# A nanobody against a FeoA-like iron transport protein

Target, a bacterial ferrous iron transporter FeoA-like domain-containing protein: MPLTFAKPGHTGVIQRILGKDEARRHLESLGFVVGAAVSVVAERGGNLILQIRDSRVALDRATASRILIS

Starting nanobody (VHH): QLQLVETGGGLVKPGGSLRLSCVVSGFISGPYLSAWVRQAPGKELEWVSSIESEDGDTYYEDSVKGRFTISTDNAKNTLYLQMSSLKPEDTAVYYCARIVYPGDGTAEEHWGQGTQVTVSS

A model of the two together, with the target as the first chain:
């Protein structure tokens, strides 16, 4: 499912990152890669607050929607 | 820009089947993800299934695997959800959604208005 469809508290494993542009490369540089665990911490002001490894990262909905989780 | 219209909902007994349709009109260039999302009374939105436009890969929420099948008819610009072995817990308003990725780093979410599915004896 797209990460933007997950509720706060949900944990999933990244299965795919959609798109072939600079946004995809940026996500990968932040640790969003296939097989990584990601948790939705909160949703604030059109942004998702995510836990990826030891970091919290804020993504807007457009960027987060490229991340498909199981 | 895009308009999504769901049809095919109704009242069905447990164990029954329904086929939902989502007709998409309008055009936005780029790859897209089509999805079915449902909302049961008093509950939050729950993702059900998705299909990718480019390679046709499908994804299912665990509770619907083996019972629901997502598909498309690209000639009719229509998304389908074939539901079988329906259970009372499948009772919800079912929405179709499409996320379009135009290639400029944006993503655009488009939602239908929903169709009611009621599974009851």
């Amino acid at each position: 499912m797209p990460l933007t469809f997950a509720k706060p508290g949900h944990t999933g494993v990244i299965q795919r990152i959609l798109g072939k542009d600079e946004a995809r490369r940026h996500l990968e540089s932040l640790g969003f890669v296939v097989g990584a665990a990601v948790s939705v911490v909160a949703e604030r002001g059109g942004n998702l607050i995510l836990q990826i490894r030891d970091s919290r990262v804020a993504l807007d909905r457009a960027t987060a929607s490229r991340i498909l989780i199981s | 820009q895009l308009q999504l219209v769901e049809t095919g909902g109704g009242l069905v007994k447990p164990g029954g089947s329904l086929r939902l349709s989502c007709v998409v009109s309008g055009f936005i260039s780029g790859p897209y993800l089509s999805a079915w999302v449902r909302q049961a009374p008093g509950k939050e939105l729950e993702w059900v299934s998705s299909i990718e436009s480019e390679d046709g890969d499908t994804y299912y929420e665990d509770s619907v695997k083996g019972r629901f099948t997502i598909s498309t008819d690209n000639a009719k610009n229509t998304l389908y959800l074939q539901m079988s072995s329906l259970k009372p817990e499948d009772t919800a308003v079912y929405y179709c959604a499409r996320i379009v990725y135009p290639g400029d780093g944006t993503a655009e979410e488009h939602w239908g208005q929903g169709t009611q599915v009621t599974v009851s004896s």

The target site combines nonpolar residues (Met1, Pro2, Phe5, Leu18, Leu68) with positively charged ones (Lys7, Arg16, Lys20) and a helix bearing Arg61, Ala62, Ser65 and Arg66. Residues are numbered sequentially along each chain, not by an antibody scheme.

All structures and binding effects here are computed, not measured, and may be mistaken. Each round makes one replacement in the reference, the best nanobody so far.

## CDR3 and the target helix

Round 1. What does G105T do to binding?

Prediction: It scores above the start and becomes the reference. Like the glycine, the threonine only grazes the target, but the backbones of binder Gly103 and Asp104 gain hydrogen bonds to target Arg66. The less flexible residue may help by shaping the loop.

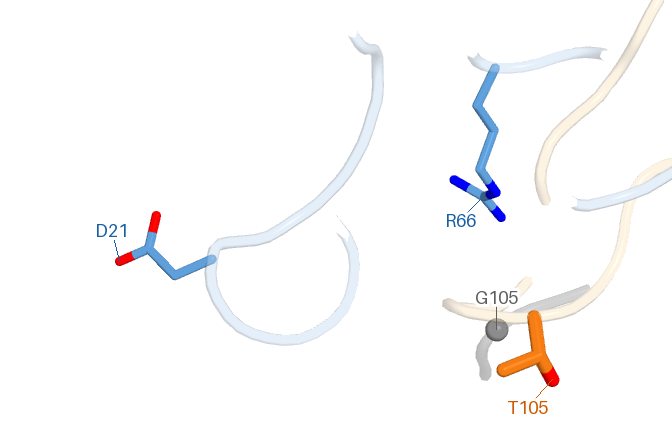
G105T near target Asp21 and Arg66, with the old residue gray, the new one orange and target residues blue. Here and below, any dashes link polar atoms that lie close in one sampled model; the discussion ignores those that don't recur across predictions.

Round 2. How does the larger ring of Y101W fare?

Prediction: Binding is expected to stay about level, so Tyr101 remains. Either ring rests against target Leu18, Ser65 and Arg66 and hydrogen-bonds to Ser65. Binder Ile99 loses its contact with Ser65, and binder Thr106 its backbone bond to Arg66, at no evident net cost.

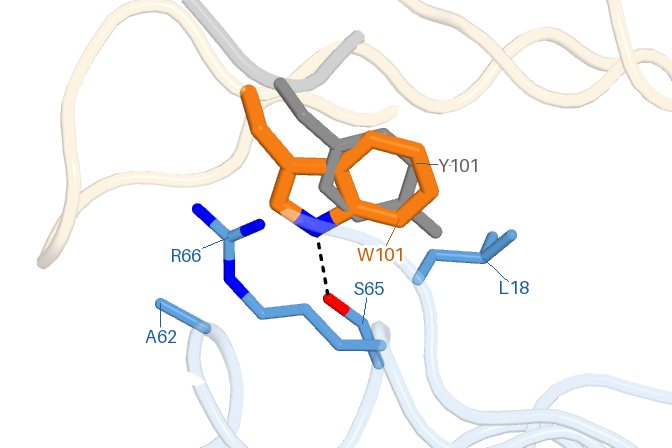
Y101W with target Leu18, Ala62, Ser65 and Arg66.

## Around target Pro2

Round 3. What follows from S50W in CDR2?

Prediction: This replacement is predicted to impair binding and is dropped. Serine only brushes target Pro2, while tryptophan lies against target Met1. Despite some new contacts, binder Val37, Tyr59 and Ile99 lose their packing on target Phe5, Leu68 and Pro2, respectively, suggesting that the bulk unsettles the surrounding fit.

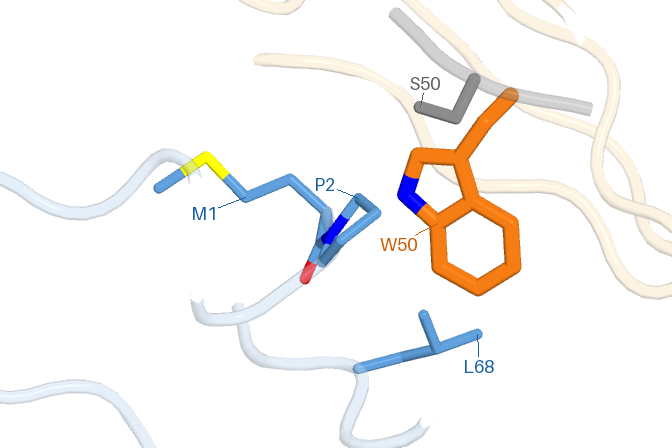
S50W with target Met1, Pro2 and Leu68.

Round 4. How does L33I in CDR1 compare?

Prediction: It scores below the reference, and Leu33 stays. Both isomers contact target Pro2 and Leu68, but nearby contacts rearrange, and binder Tyr59 comes away from Leu68. Branching closer to the backbone may suit this spot less well.

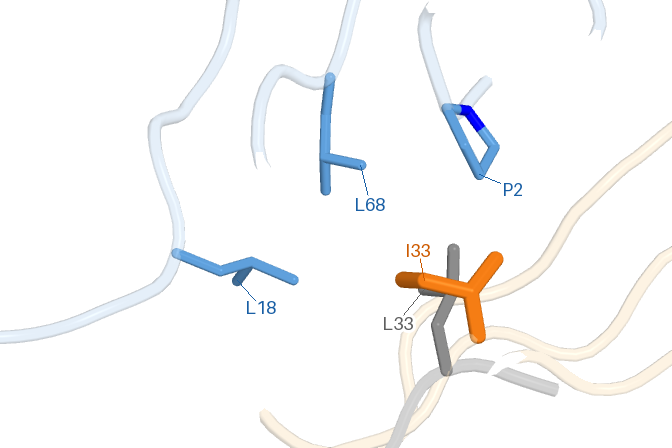
L33I with target Pro2, Leu18 and Leu68.

## CDR3 beside target Ala62

Round 5. What is the effect of A107L?

Prediction: A large predicted loss, so Ala107 is retained. Alanine sits against Ala62 on the target helix, where leucine may have too little room. The variant cannot be placed reliably on the target, leaving its contacts unknown.

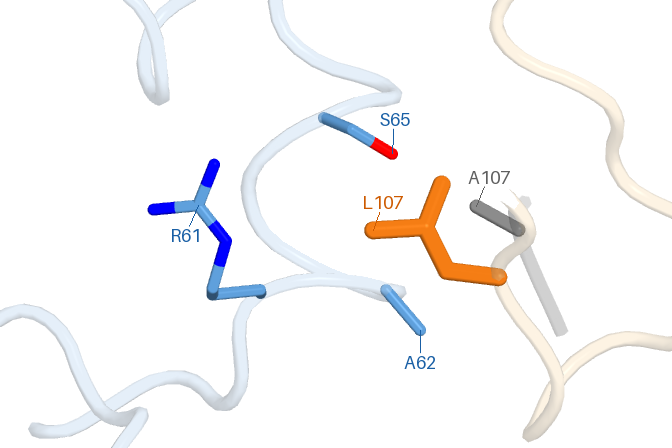
A107L with target Arg61, Ala62 and Ser65.

Round 6. Where does T105N rank?

Prediction: About level with the reference, which keeps Thr105. Both residues merely skim target Ala62 and Arg66, consistent with a position that matters more for loop shape than for direct contact.

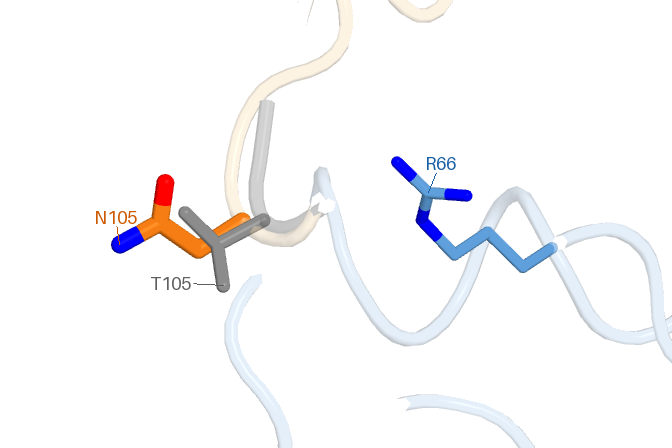
T105N near target Arg66.

## Around target Leu18 and Leu68

Round 7. What happens when L33D introduces a charge?

Prediction: Predicted affinity is far lower, and the replacement is discarded. No dependable model of the complex emerges. Leucine covers target Pro2 and Leu68, nonpolar partners that would probably do little to compensate aspartate for shedding its water.

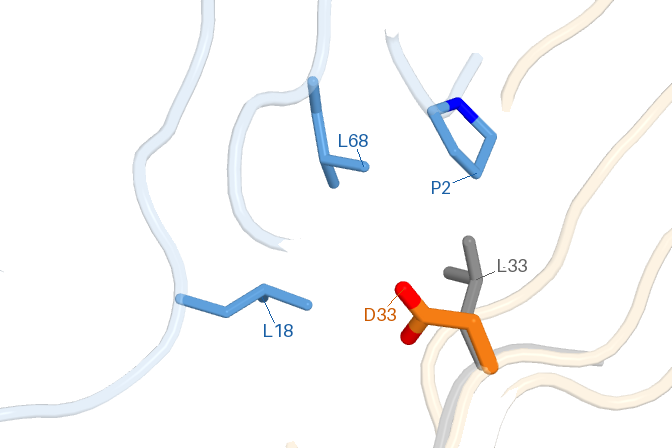
L33D with target Pro2, Leu18 and Leu68.

Round 8. How does Y101L, from aromatic to aliphatic, fare?

Prediction: It is predicted to diminish binding, so tyrosine stays. Leucine still reaches target Leu18 and Arg66, but neither packs against target Ser65 nor bonds to its backbone. New hydrogen bonds from binder Glu109 to target Thr4 and Ser65 apparently do not make up for the ring.

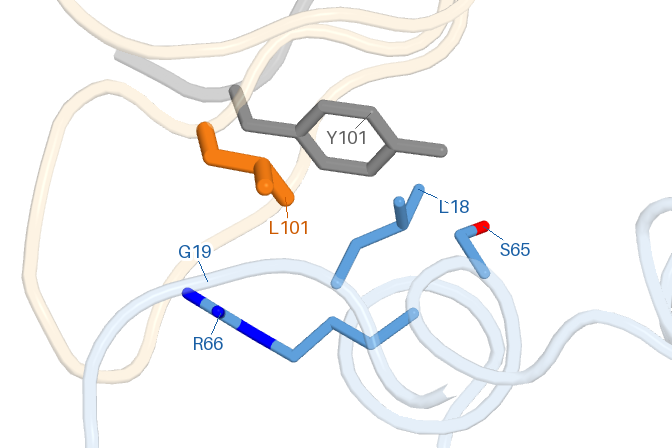
Y101L with target Leu18, Gly19, Ser65 and Arg66.

Round 9. What comes of Y59N in CDR2?

Prediction: A predicted loss, leaving Tyr59 in place. The tyrosine leans on target Leu68, whereas the short, polar asparagine finds no lasting contact. Binder Glu52 now meets Leu68 but is probably a poor substitute for an aromatic face.

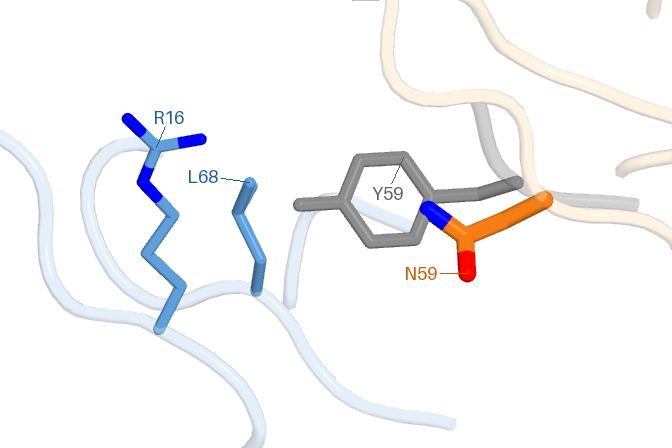
Y59N with target Arg16 and Leu68.

Round 10. What happens when E52V removes a charge from CDR2?

Prediction: Predicted affinity is far higher, and this variant becomes the reference. Valine keeps the packing against target Arg16 and Leu18 but gives up glutamate's salt bridge to Arg16, which binder Asp57 now engages. A nonpolar side chain likely suits Leu18 better, while a neighboring acid satisfies the arginine.

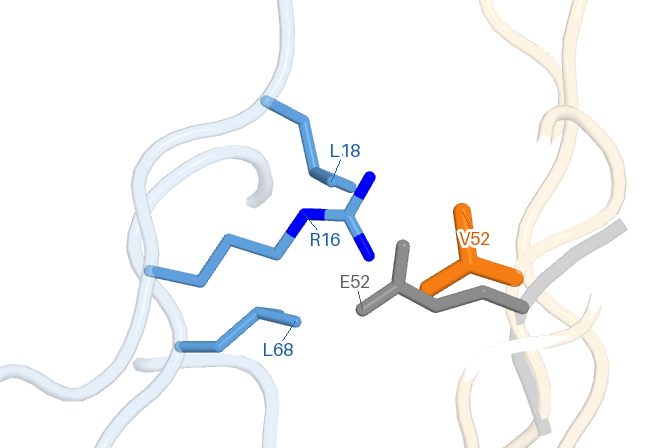
E52V with target Arg16, Leu18 and Leu68.

## CDR3 along target Ser65 and Arg66

Round 11. What does the added methyl group of G103A do?

Prediction: It is predicted to impair binding severely and is not kept. Glycine's backbone hydrogen-bonds to target Arg66, while alanine hardly reaches that residue or target Asp21. Binder Tyr101 also loses its hold on target Ser65, and binder Asp104 its salt bridge to target Lys20, suggesting a shifted loop.

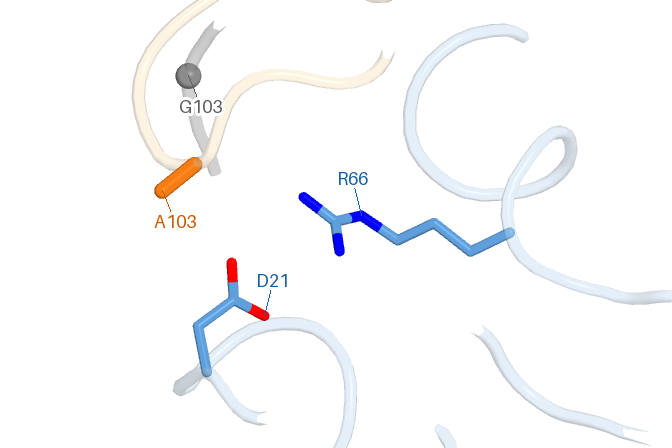
G103A near target Asp21 and Arg66.

Round 12. With binder Val52 in place, how does the reversal T105G score?

Prediction: Below the reference, so Thr105 stays. Direct contact remains faint, but binder Gly103 and Asp104 lose their backbone bonds to target Arg66, and Asp104 its salt bridge to target Lys20. This mirrors round 1 and supports an indirect role for threonine.

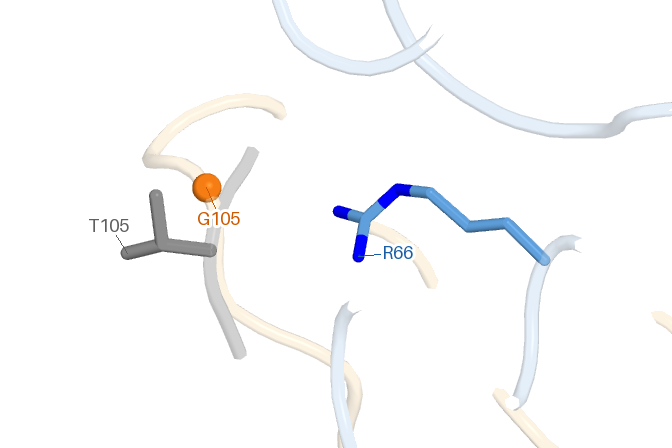
T105G near target Arg66.

Round 13. What is the effect of Y101P?

Prediction: A large predicted loss, and the reference stands. Proline touches target Leu18 and Arg66 but lacks tyrosine's contacts with target Ser65. The backbone bonds from binder Gly103 and Asp104 to Arg66 also disappear, so proline may distort the loop as well as remove the aromatic surface.

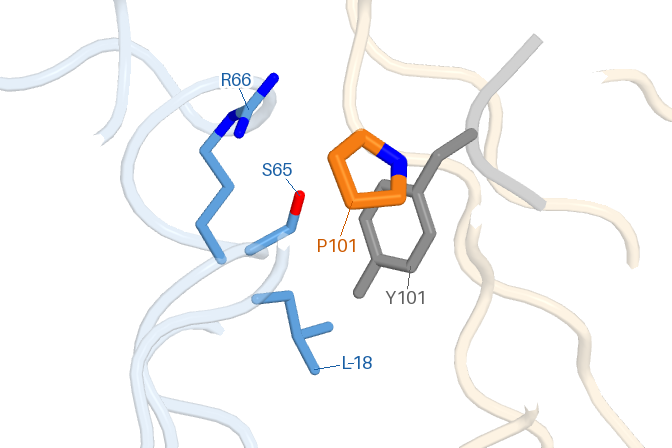
Y101P with target Leu18, Ser65 and Arg66.

Round 14. How does I99R fare?

Prediction: It scores far below the reference and is set aside. Isoleucine nestles against target Pro2, Phe5 and Ser65. Arginine retains only Ser65, adding a hydrogen bond there, which probably cannot repay the lost nonpolar packing.

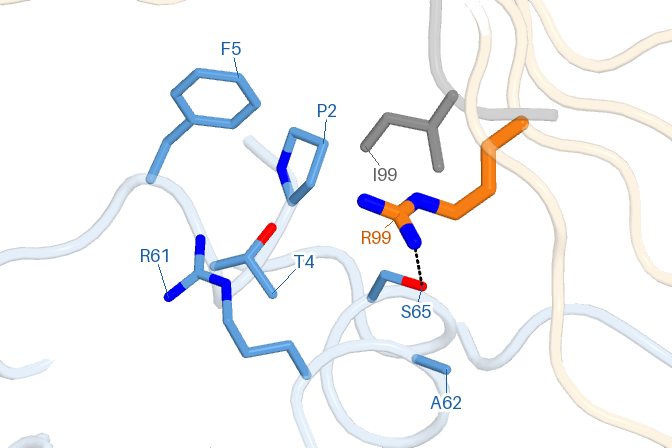
I99R among target residues including Pro2, Phe5, Arg61 and Ser65.

Round 15. What follows from G103D?

Prediction: It is predicted to boost binding and becomes the reference. Aspartate keeps glycine's backbone bond to target Arg66, while binder Asp104 loses its own. These contacts do not explain the gain, though longer-range attraction to the positively charged site might distinguish aspartate from alanine.

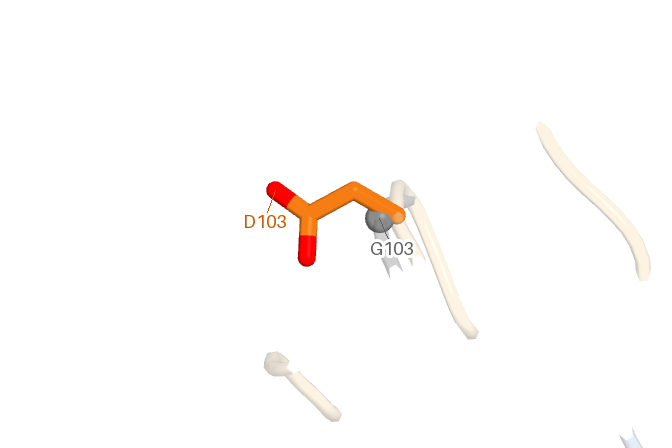
G103D, with no target residue near enough to be drawn.

Round 16. What happens when Y101F removes the hydroxyl?

Prediction: Predicted affinity is essentially unchanged, and Tyr101 is kept. Phenylalanine covers target Leu18, Ser65 and Arg66 without the hydrogen bond to the Ser65 backbone. Together with the tryptophan, leucine and proline results, this points to the aromatic ring as the useful feature.

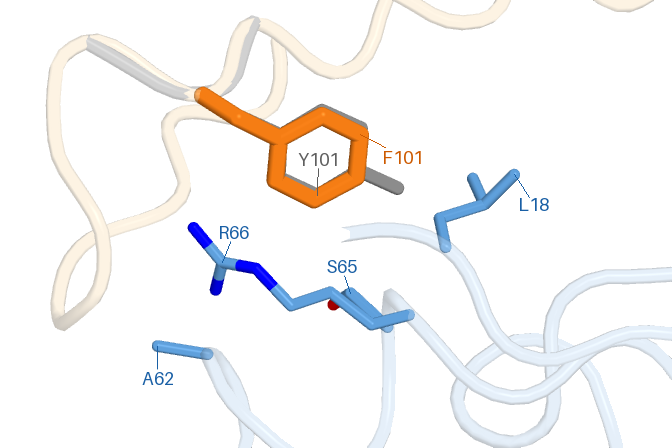
Y101F with target Leu18, Ala62, Ser65 and Arg66.

## The target stretch from Arg16 to Lys20

Round 17. Where does D104Q rank?

Prediction: Roughly even with the reference, so Asp104 remains. Both side chains lie against target Lys20, suggesting that a charge at this position is dispensable in a binder that carries Asp103.

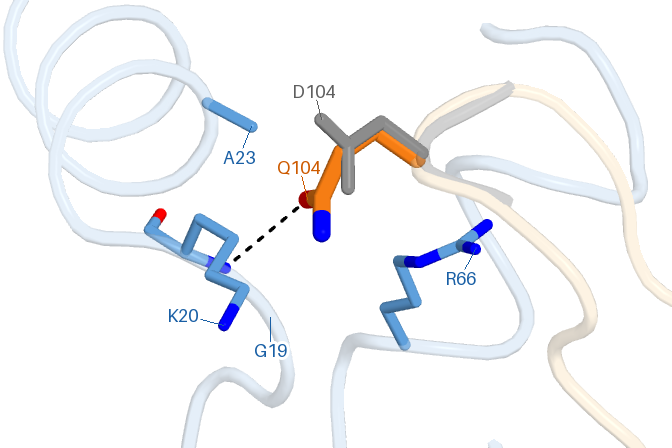
D104Q with target Gly19, Lys20, Ala23 and Arg66.

Round 18. How does V52I compare?

Prediction: No clear change in binding is predicted, and Val52 stays. Isoleucine meets target Arg16 and Leu18 just as valine does, so either branched nonpolar residue appears to fit.

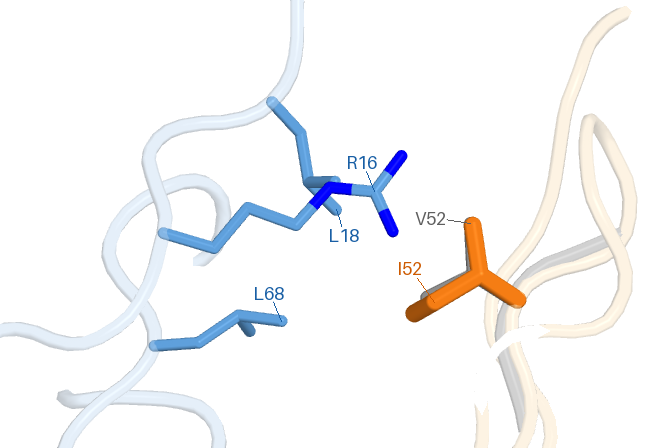
V52I with target Arg16, Leu18 and Leu68.

## The whole interface

The best design carries E52V/G103D/G105T, and its predicted affinity is far higher than that of the start.

Its sequence: QLQLVETGGGLVKPGGSLRLSCVVSGFISGPYLSAWVRQAPGKELEWVSSIVSEDGDTYYEDSVKGRFTISTDNAKNTLYLQMSSLKPEDTAVYYCARIVYPDDTTAEEHWGQGTQVTVSS

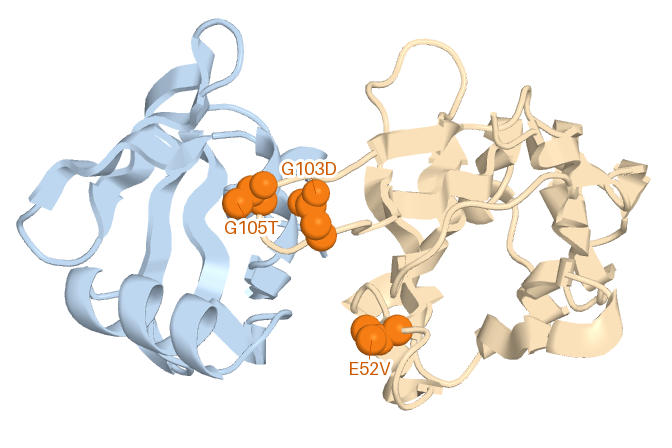
The final complex, with the target pale blue, the binder pale orange and the E52V/G103D/G105T side chains as orange spheres.

The predictions favor a closely fitted nonpolar center. Binder Leu33 covers target Pro2 and Leu68, binder Tyr59 shares Leu68, and binder Ile99 meets target Pro2 and Phe5. Binder position 52 prefers valine or isoleucine to glutamate, and position 101 favors an aromatic ring spanning target Leu18, Ser65 and Arg66. Framework Val37, Trp47 and Trp111 also surround target Phe5, though they are not varied here.

Around this center, the modelled binder pairs Glu44 with target Lys7, Asp55 and Asp57 with target Arg16, and Glu109 with target Arg61. CDR3 offers backbone hydrogen bonds to target Arg66 and scores best with aspartate at 103 and threonine or asparagine at 105, while 104 accepts aspartate or glutamine.

The predictions argue against charged residues at binder positions 33 and 99, extra bulk at 50 and 107, and loss of the aromatic rings at 59 and 101. Even the modest changes to isoleucine at 33, alanine at 103 and glycine at 105 are expected to weaken binding.